A phenylalanine on a loop of peptidyl-prolyl cis-trans isomerase C lay at the center of this binding site, its ring surrounded by hydrophobic side chains from a designed nanobody. The nanobody was changed one residue at a time, and each variant was compared with the best design so far, called the reference. All structures and shifts in binding came from computation, not experiment.

Target sequence: MANKVKASHILVDKHSQAEKIHDQVTKHNFSNLAKNFSTCPSRKKGGNLGEFGRGQMVKEFDKVVFAMEVGEISKPVKTKFGYHIIMRTK

Starting nanobody: EVQLQESGGGLVQAGGSLRLSCAASGSSFSSYNMGWYRQAPGKQREVVAVIDSDGGTLYVDSVKGRFTISRDNAKNTVYLQMNSLKPEDTAVYYCNVTLLLGGGLGEWGKGTLVTVSS

Modelled complex:
């Protein structure tokens, strides 16, 4: 009933770094890229943010992830934390 | 549920420092992600820093290198050390239980006012 998703992300400080990661990223290497490059504490879990509902994350992240298809990996998304590469997993 | 009380605000000159405290009560503090937020006059409340249950931290770009979030689970307290303060840091500061990238999950307290004079 609740509109919830599950997602992972890679957070970096610079747009150029996010673009380089986006060029390389796949569903299969996403976790390793997160562990190696992400500045978010979720890196220790391969970028896994778990399950969340609409309105619970920062606005820019929320807008993108709830429009993504399951299995999709986003282009770089800017928030006040930096640049995110997002993968929706549910 | 967690109840939270902010303290440590005040008037400080630009370039100065201030340490905020957030005392928690009522539930299992050590298992929660905690965040500091701020609301300037006429603006929406915005996240400033988050600390997860393991001590991992995340900061918004505008405060990186100047602010440090920390926690003391034995005292059920979260701190925000604010250095190199700027007039744009003037706001009411709040703490809350939070998601890593998100807004607060609990009820908001009264906050603590930080005023940075030029």
């Amino acid at each position: 009933m609740a509109n919830k998703v599950k997602a992972s992300h890679i957070l970096v400080d610079k747009h150029s770094q996010a673009e380089k990661i986006h060029d390389q990223v796949t569903k299969h290497n996403f976790s390793n890229l997160a562990k190696n490059f992400s500045t978010c504490p979720s890196r220790k879990k391969g970028g896994n943010l778990g399950e969340f509902g609409r309105g619970q994350m920062v606005k820019e992240f929320d807008k993108v992830v709830f429009a993504m298809e399951v299995g999709e990996i986003s282009k770089p998304v800017k928030t006040k934390f930096g640049y995110h590469i997002i993968m929706r997993t549910k | 549920e967690v109840q939270l009380q902010e303290s440590g605000g005040g008037l400080v000159q630009a370039g100065g420092s201030l340490r905020l405290s957030c005392a928690a009560s009522g539930s299992s503090f050590s298992s929660y992600n905690m965040g500091w937020y701020r609301q300037a006059p006429g603006k929406q409340r915005e996240v400033v820093a988050v600390i997860d249950s393991d001590g991992g931290t995340l900061y918004v770009d505008s405060v990186k290198g100047r602010f440090t979030i920390s926690r003391d689970n034995a005292k059920n307290t979260v701190y925000l050390q604010m250095n190199s303060l700027k007039p744009e840091d003037t706001a009411v500061y709040y703490c809350n239980v939070t998601l890593l990238l998100g807004g607060g999950l609990g009820e908001w307290g009264k906050g603590t006012l930080v005023t940075v004079s030029s």

Numbering runs sequentially along each chain, without an antibody scheme. The central phenylalanine was the target's F81, met by the nanobody's V47, L58, V60 and L101. Around it, the nanobody formed salt bridges with the target's D13, K44, K78 and K80.

## L100F

The nanobody's L100, in CDR3, rested against the target's S42 and L49. Changing it to phenylalanine was predicted to destabilize the complex. The ring lay on the target's P41 instead, suggesting a poor fit in the leucine's spot. Elsewhere, the nanobody's L58 gained the target's L11, while L99 lost the target's M57.

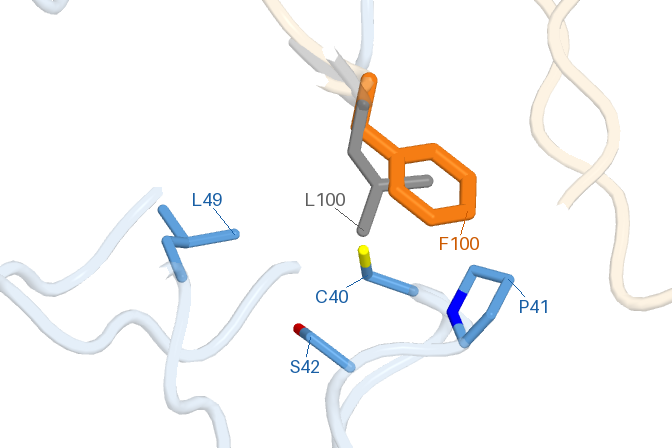
L100F, with the old side chain in gray, the new one in orange, and target residues C40, P41, S42 and L49 in blue. Only one of the repeated predictions is pictured each time, with dashes for its possible hydrogen bonds; the text counts only contacts that most of the models share.

## L101R

Arginine replaced CDR3's L101, which sat among the target's H9, M57, F61, F81 and H84 and made a backbone hydrogen bond with its V58. Predicted binding was far weaker. No reliable pose emerged, probably because this largely hydrophobic pocket could not accommodate a long, charged side chain.

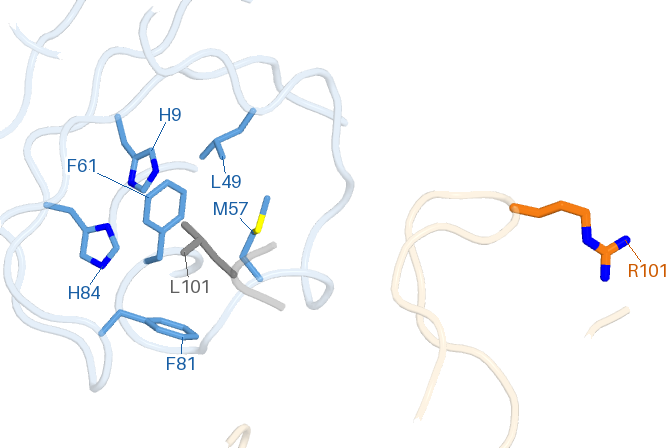
L101R laid onto the earlier design's pose, with target residues including H9, F61, F81 and H84.

## L58N

In CDR2, L58 leaned on the target's C40 and F81. With asparagine there, the nanobody was predicted to bind much more weakly. Its placement became uncertain; a polar amide was likely a poor partner for a sulfur atom and an aromatic ring.

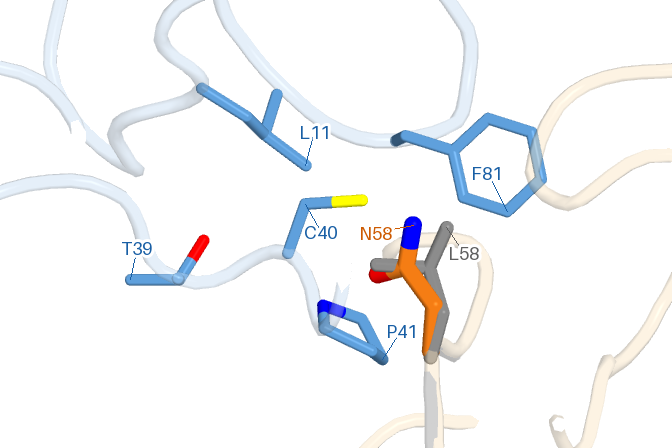
L58N with target residues L11, T39, C40, P41 and F81.

## G102T

Threonine took the place of G102, a CDR3 residue that only grazed the target's Q56. The variant came out behind in the prediction, with no dependable pose. Glycine permits backbone angles that other residues resist, and the loop may have needed that freedom.

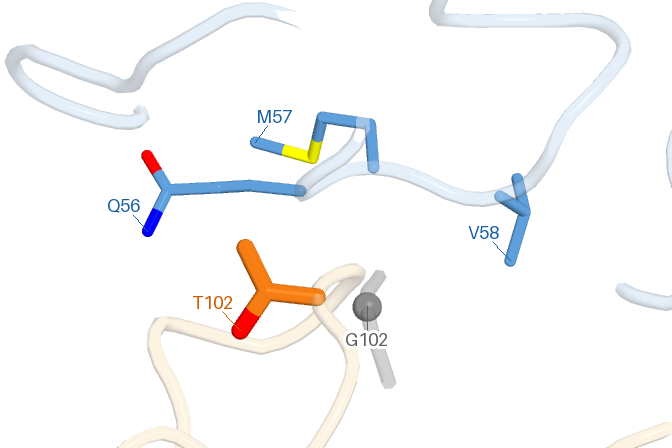
G102T beside target residues Q56, M57 and V58.

## L100Q

This change put glutamine at L100, the leucine against the target's S42 and L49. It was predicted to be deleterious. Glutamine touched the target's P41 and hydrogen-bonded to the backbone of S42 but, like phenylalanine, lost L49. The new bond apparently did not repay the lost packing.

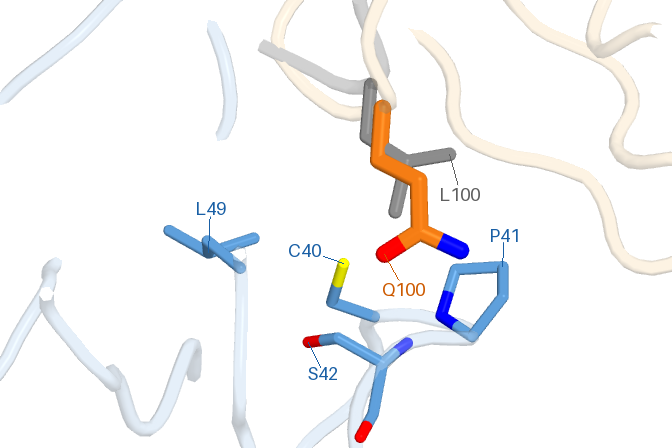
L100Q with target residues C40, P41, S42 and L49.

## L58I

L58, the nanobody's contact with the target's C40 and F81, became its isomer isoleucine. The change was predicted to be neutral, and the reference was kept. Isoleucine held both contacts and added the target's L11 and P41, so a similar hydrophobic side chain seemed to serve, though touching more residues brought no advantage.

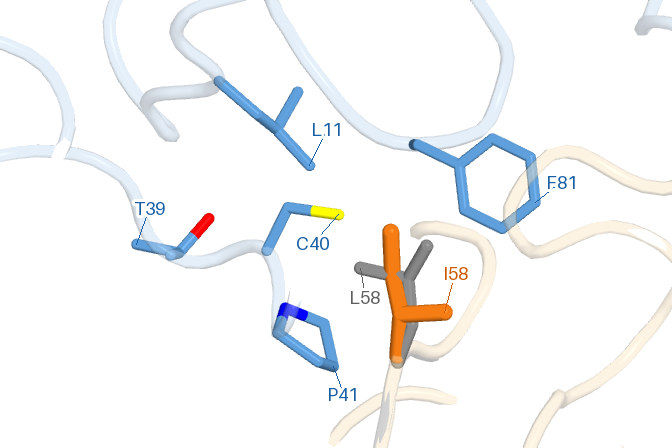
L58I with target residues L11, T39, C40, P41 and F81.

## L101T

Threonine was tried in place of L101, the leucine in the target pocket lined by H9, M57, F61, F81 and H84. Predicted binding was weaker, and the model settled on no trustworthy pose. Shorter and more polar, threonine probably left the pocket underfilled.

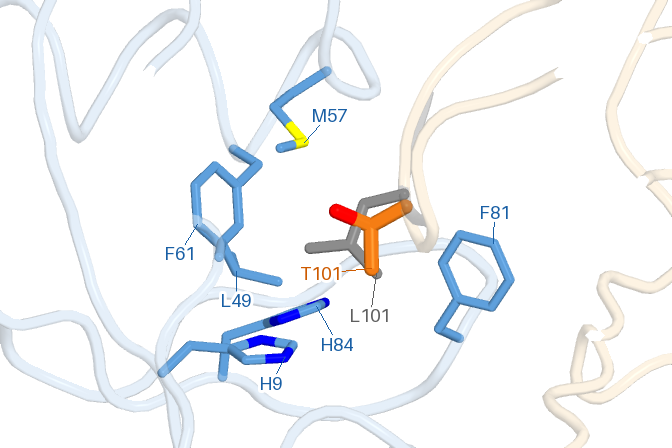
L101T with target residues including H9, F61, F81 and H84.

## L58P

Proline was substituted for L58, next to the target's C40 and F81. This was predicted to destabilize the complex severely. No convincing pose was found. Although nonpolar, proline has less reach than leucine or isoleucine and lacks a backbone NH, so it may have both lost packing and distorted CDR2.

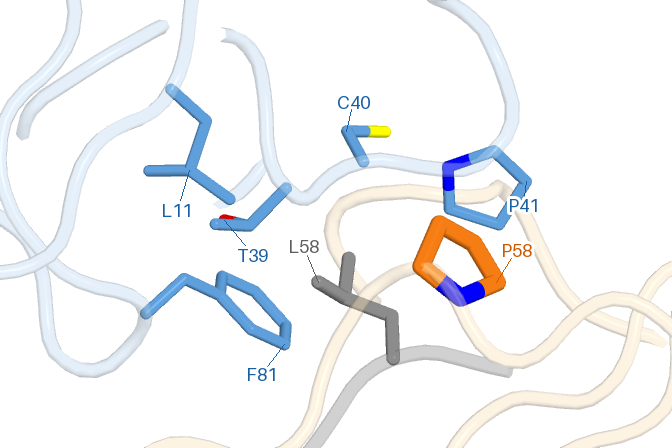
L58P laid onto the earlier design's pose, with target residues including C40 and F81.

## Y59F

Y59 in CDR2 just brushed the target's F81, and changing it to phenylalanine removed its hydroxyl. The variant came out level in the prediction and was not adopted. Contact stayed marginal, suggesting that the hydroxyl contributed little.

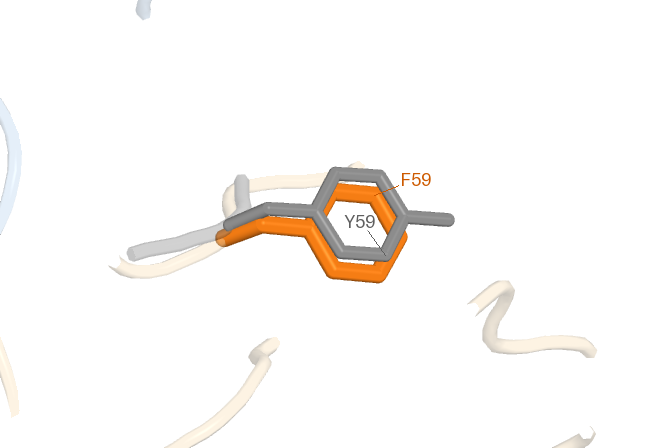
Y59F, with no target residue close enough to draw.

## D52Y

CDR2's D52, which formed a salt bridge with the target's K44, was changed to tyrosine. The variant fell far behind in the prediction and could not be placed with confidence. Losing the charge pair was a likely cause, though the ring's bulk may also have counted.

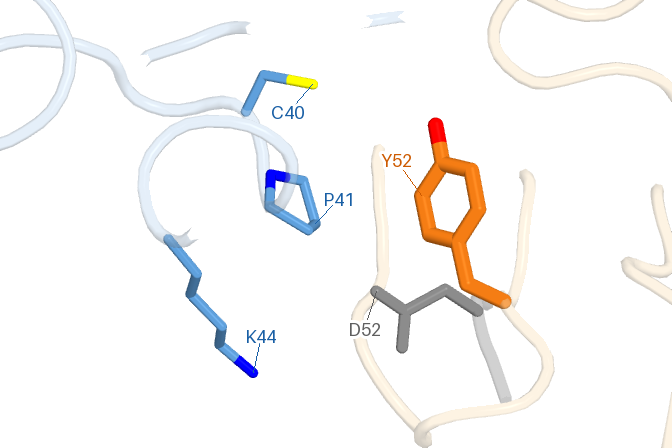
D52Y with target residues C40, P41 and K44.

## Y32K

Lysine replaced Y32, a CDR1 residue with no persistent contact with the target. The nanobody was predicted to bind much more tightly, and this variant became the reference. K32 made no lasting contact either, so the interface contacts did not explain the gain.

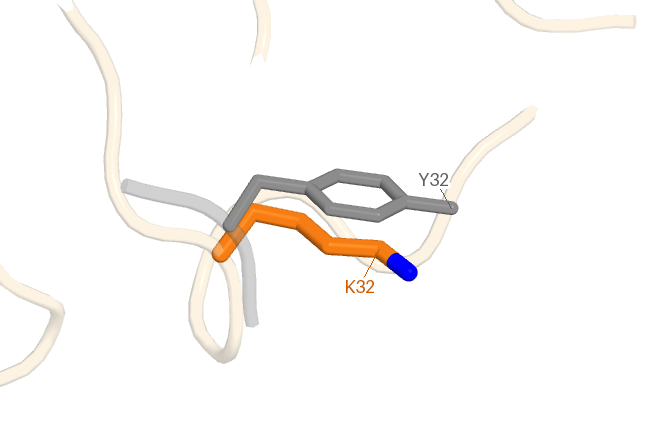
Y32K, with no target residue close enough to draw.

## L99G

With K32 in place, glycine was tried at L99, whose side chain lay along the target's Q56 and M57. The change was predicted to be deleterious. Only a faint touch on Q56 remained; removing the side chain likely cost packing and may have loosened CDR3.

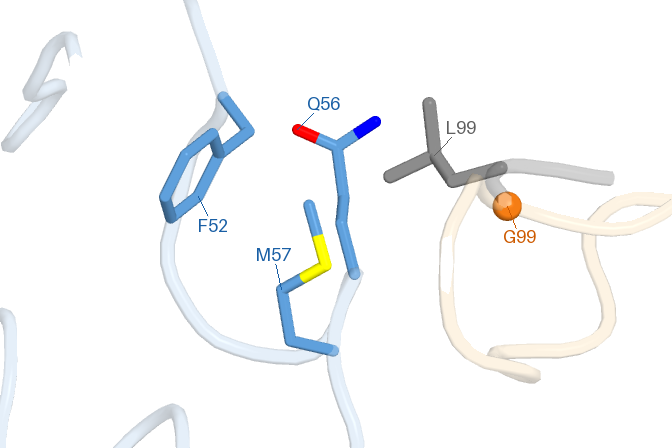
L99G with target residues F52, Q56 and M57.

## G102S

G102, at the fringe of the target's Q56, was changed to serine. Predicted binding weakened. Serine only skimmed the target's Q56 and M57, while the nanobody's L99 lost its packing on Q56. Together with the threonine result, this suggested that even a small side chain disturbed the loop.

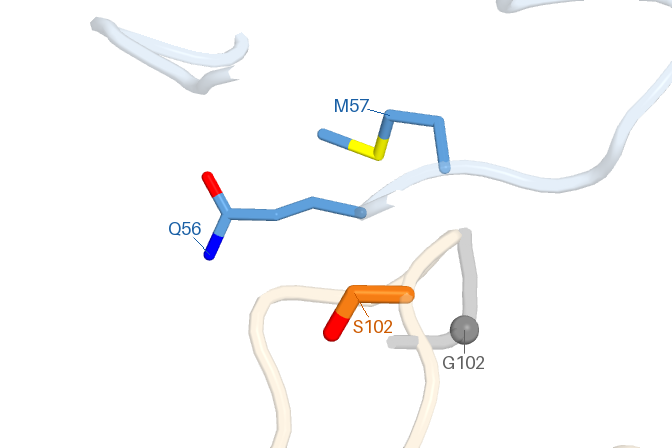
G102S beside target residues Q56 and M57.

## G103L

Leucine was introduced at G103, a CDR3 residue whose backbone hydrogen-bonded to that of the target's Q56. This was predicted to stabilize the complex, and the variant, still carrying K32, became the reference. L103 kept the bond and settled onto the target's M57 and V58, although the nanobody's L101 lost M57. Covering this hydrophobic patch probably supplied the gain.

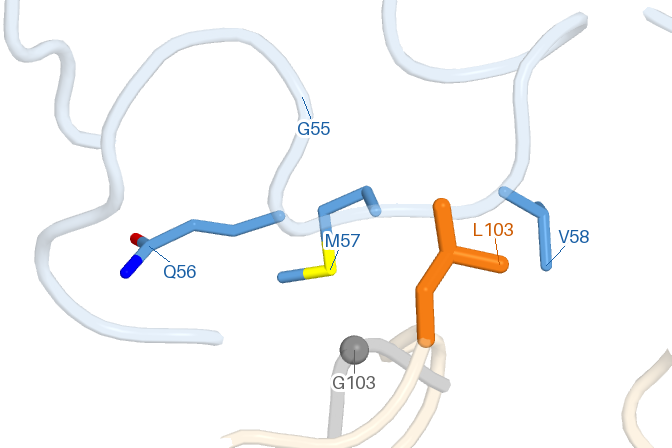
G103L with target residues G55, Q56, M57 and V58.

## L103A

The new L103, resting on the target's M57 and V58, was trimmed to alanine. The variant was predicted to bind more weakly. The backbone bond to the target's Q56 survived, and the nanobody's K64 gained a hydrogen bond to the backbone of the target's F81, but the packing on M57 and V58 disappeared. This supported the idea that leucine's reach mattered.

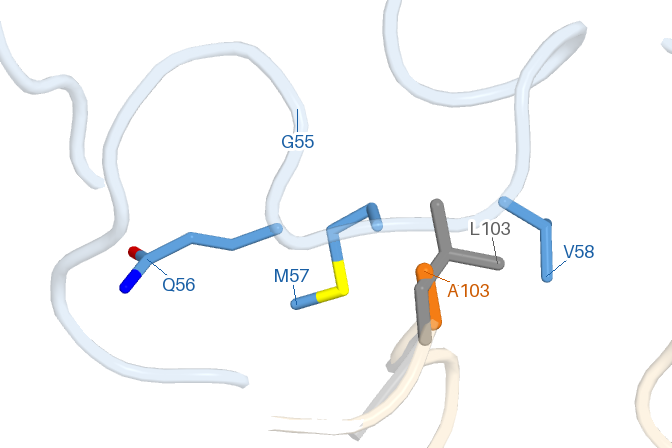
L103A with target residues G55, Q56, M57 and V58.

## Y59W

Tryptophan replaced the nanobody's Y59, which was barely within reach of the target's F81. The variant came out behind in the prediction. The larger ring still only brushed F81, and the contacts offered no clear reason for the loss.

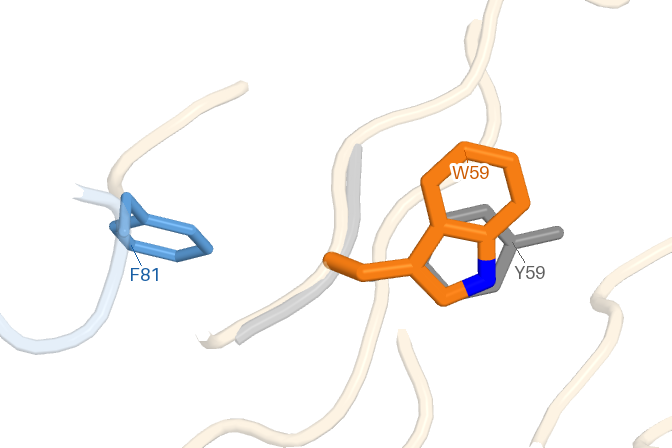
Y59W near target residue F81.

## G56N

G56 in CDR2, in glancing contact with the target's P41, became asparagine. The change was predicted to destabilize the complex. Asparagine did press against P41, but a polar amide may have gained too little there to offset the loss of glycine's flexibility.

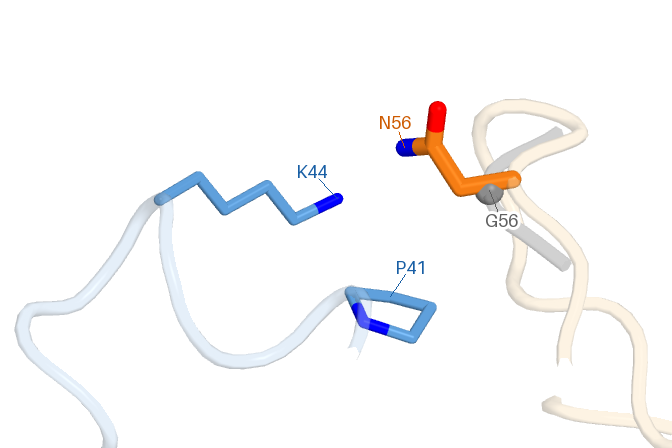
G56N with target residues P41 and K44.

## What the predictions favored

The best design carried Y32K and G103L. Its interface was modelled with confidence, and its predicted binding was far stronger than that of the starting nanobody.

Final nanobody: EVQLQESGGGLVQAGGSLRLSCAASGSSFSSKNMGWYRQAPGKQREVVAVIDSDGGTLYVDSVKGRFTISRDNAKNTVYLQMNSLKPEDTAVYYCNVTLLLGLGLGEWGKGTLVTVSS

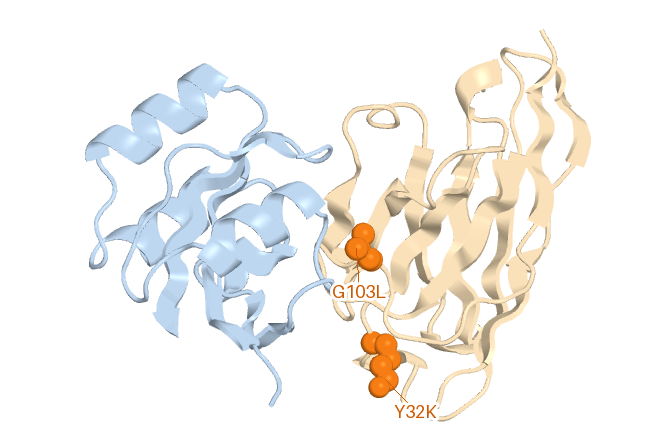
The whole final complex, with the target in pale blue, the nanobody in pale orange, and side chains that differ from the start as orange spheres.

The predictions favored aliphatic side chains on this target's hydrophobic surfaces. The nanobody's L101 filled the pocket of H9, F61, F81 and H84, and leucine or isoleucine at 58 covered C40 and F81. CDR3's other leucines each had a target patch: Q56 and M57 for L99, S42 and L49 for L100, and M57 and V58 for L103.

Among the polar contacts, the predictions favored keeping the nanobody's D52 opposite the target's K44. The other salt bridges, from the nanobody's E46, D54, D61 and K64, persisted but were never tested, nor was the packing of V47 and V60. Lysine was preferred to tyrosine at nanobody position 32, for reasons that remained unclear.

In the nanobody, the predictions argued against polar or charged residues at 58, 100 and 101, proline at 58, larger rings at 59 and 100, and trimming the leucines at 99 and 103. They also favored leaving glycine at 56 and 102, where added side chains lowered predicted binding.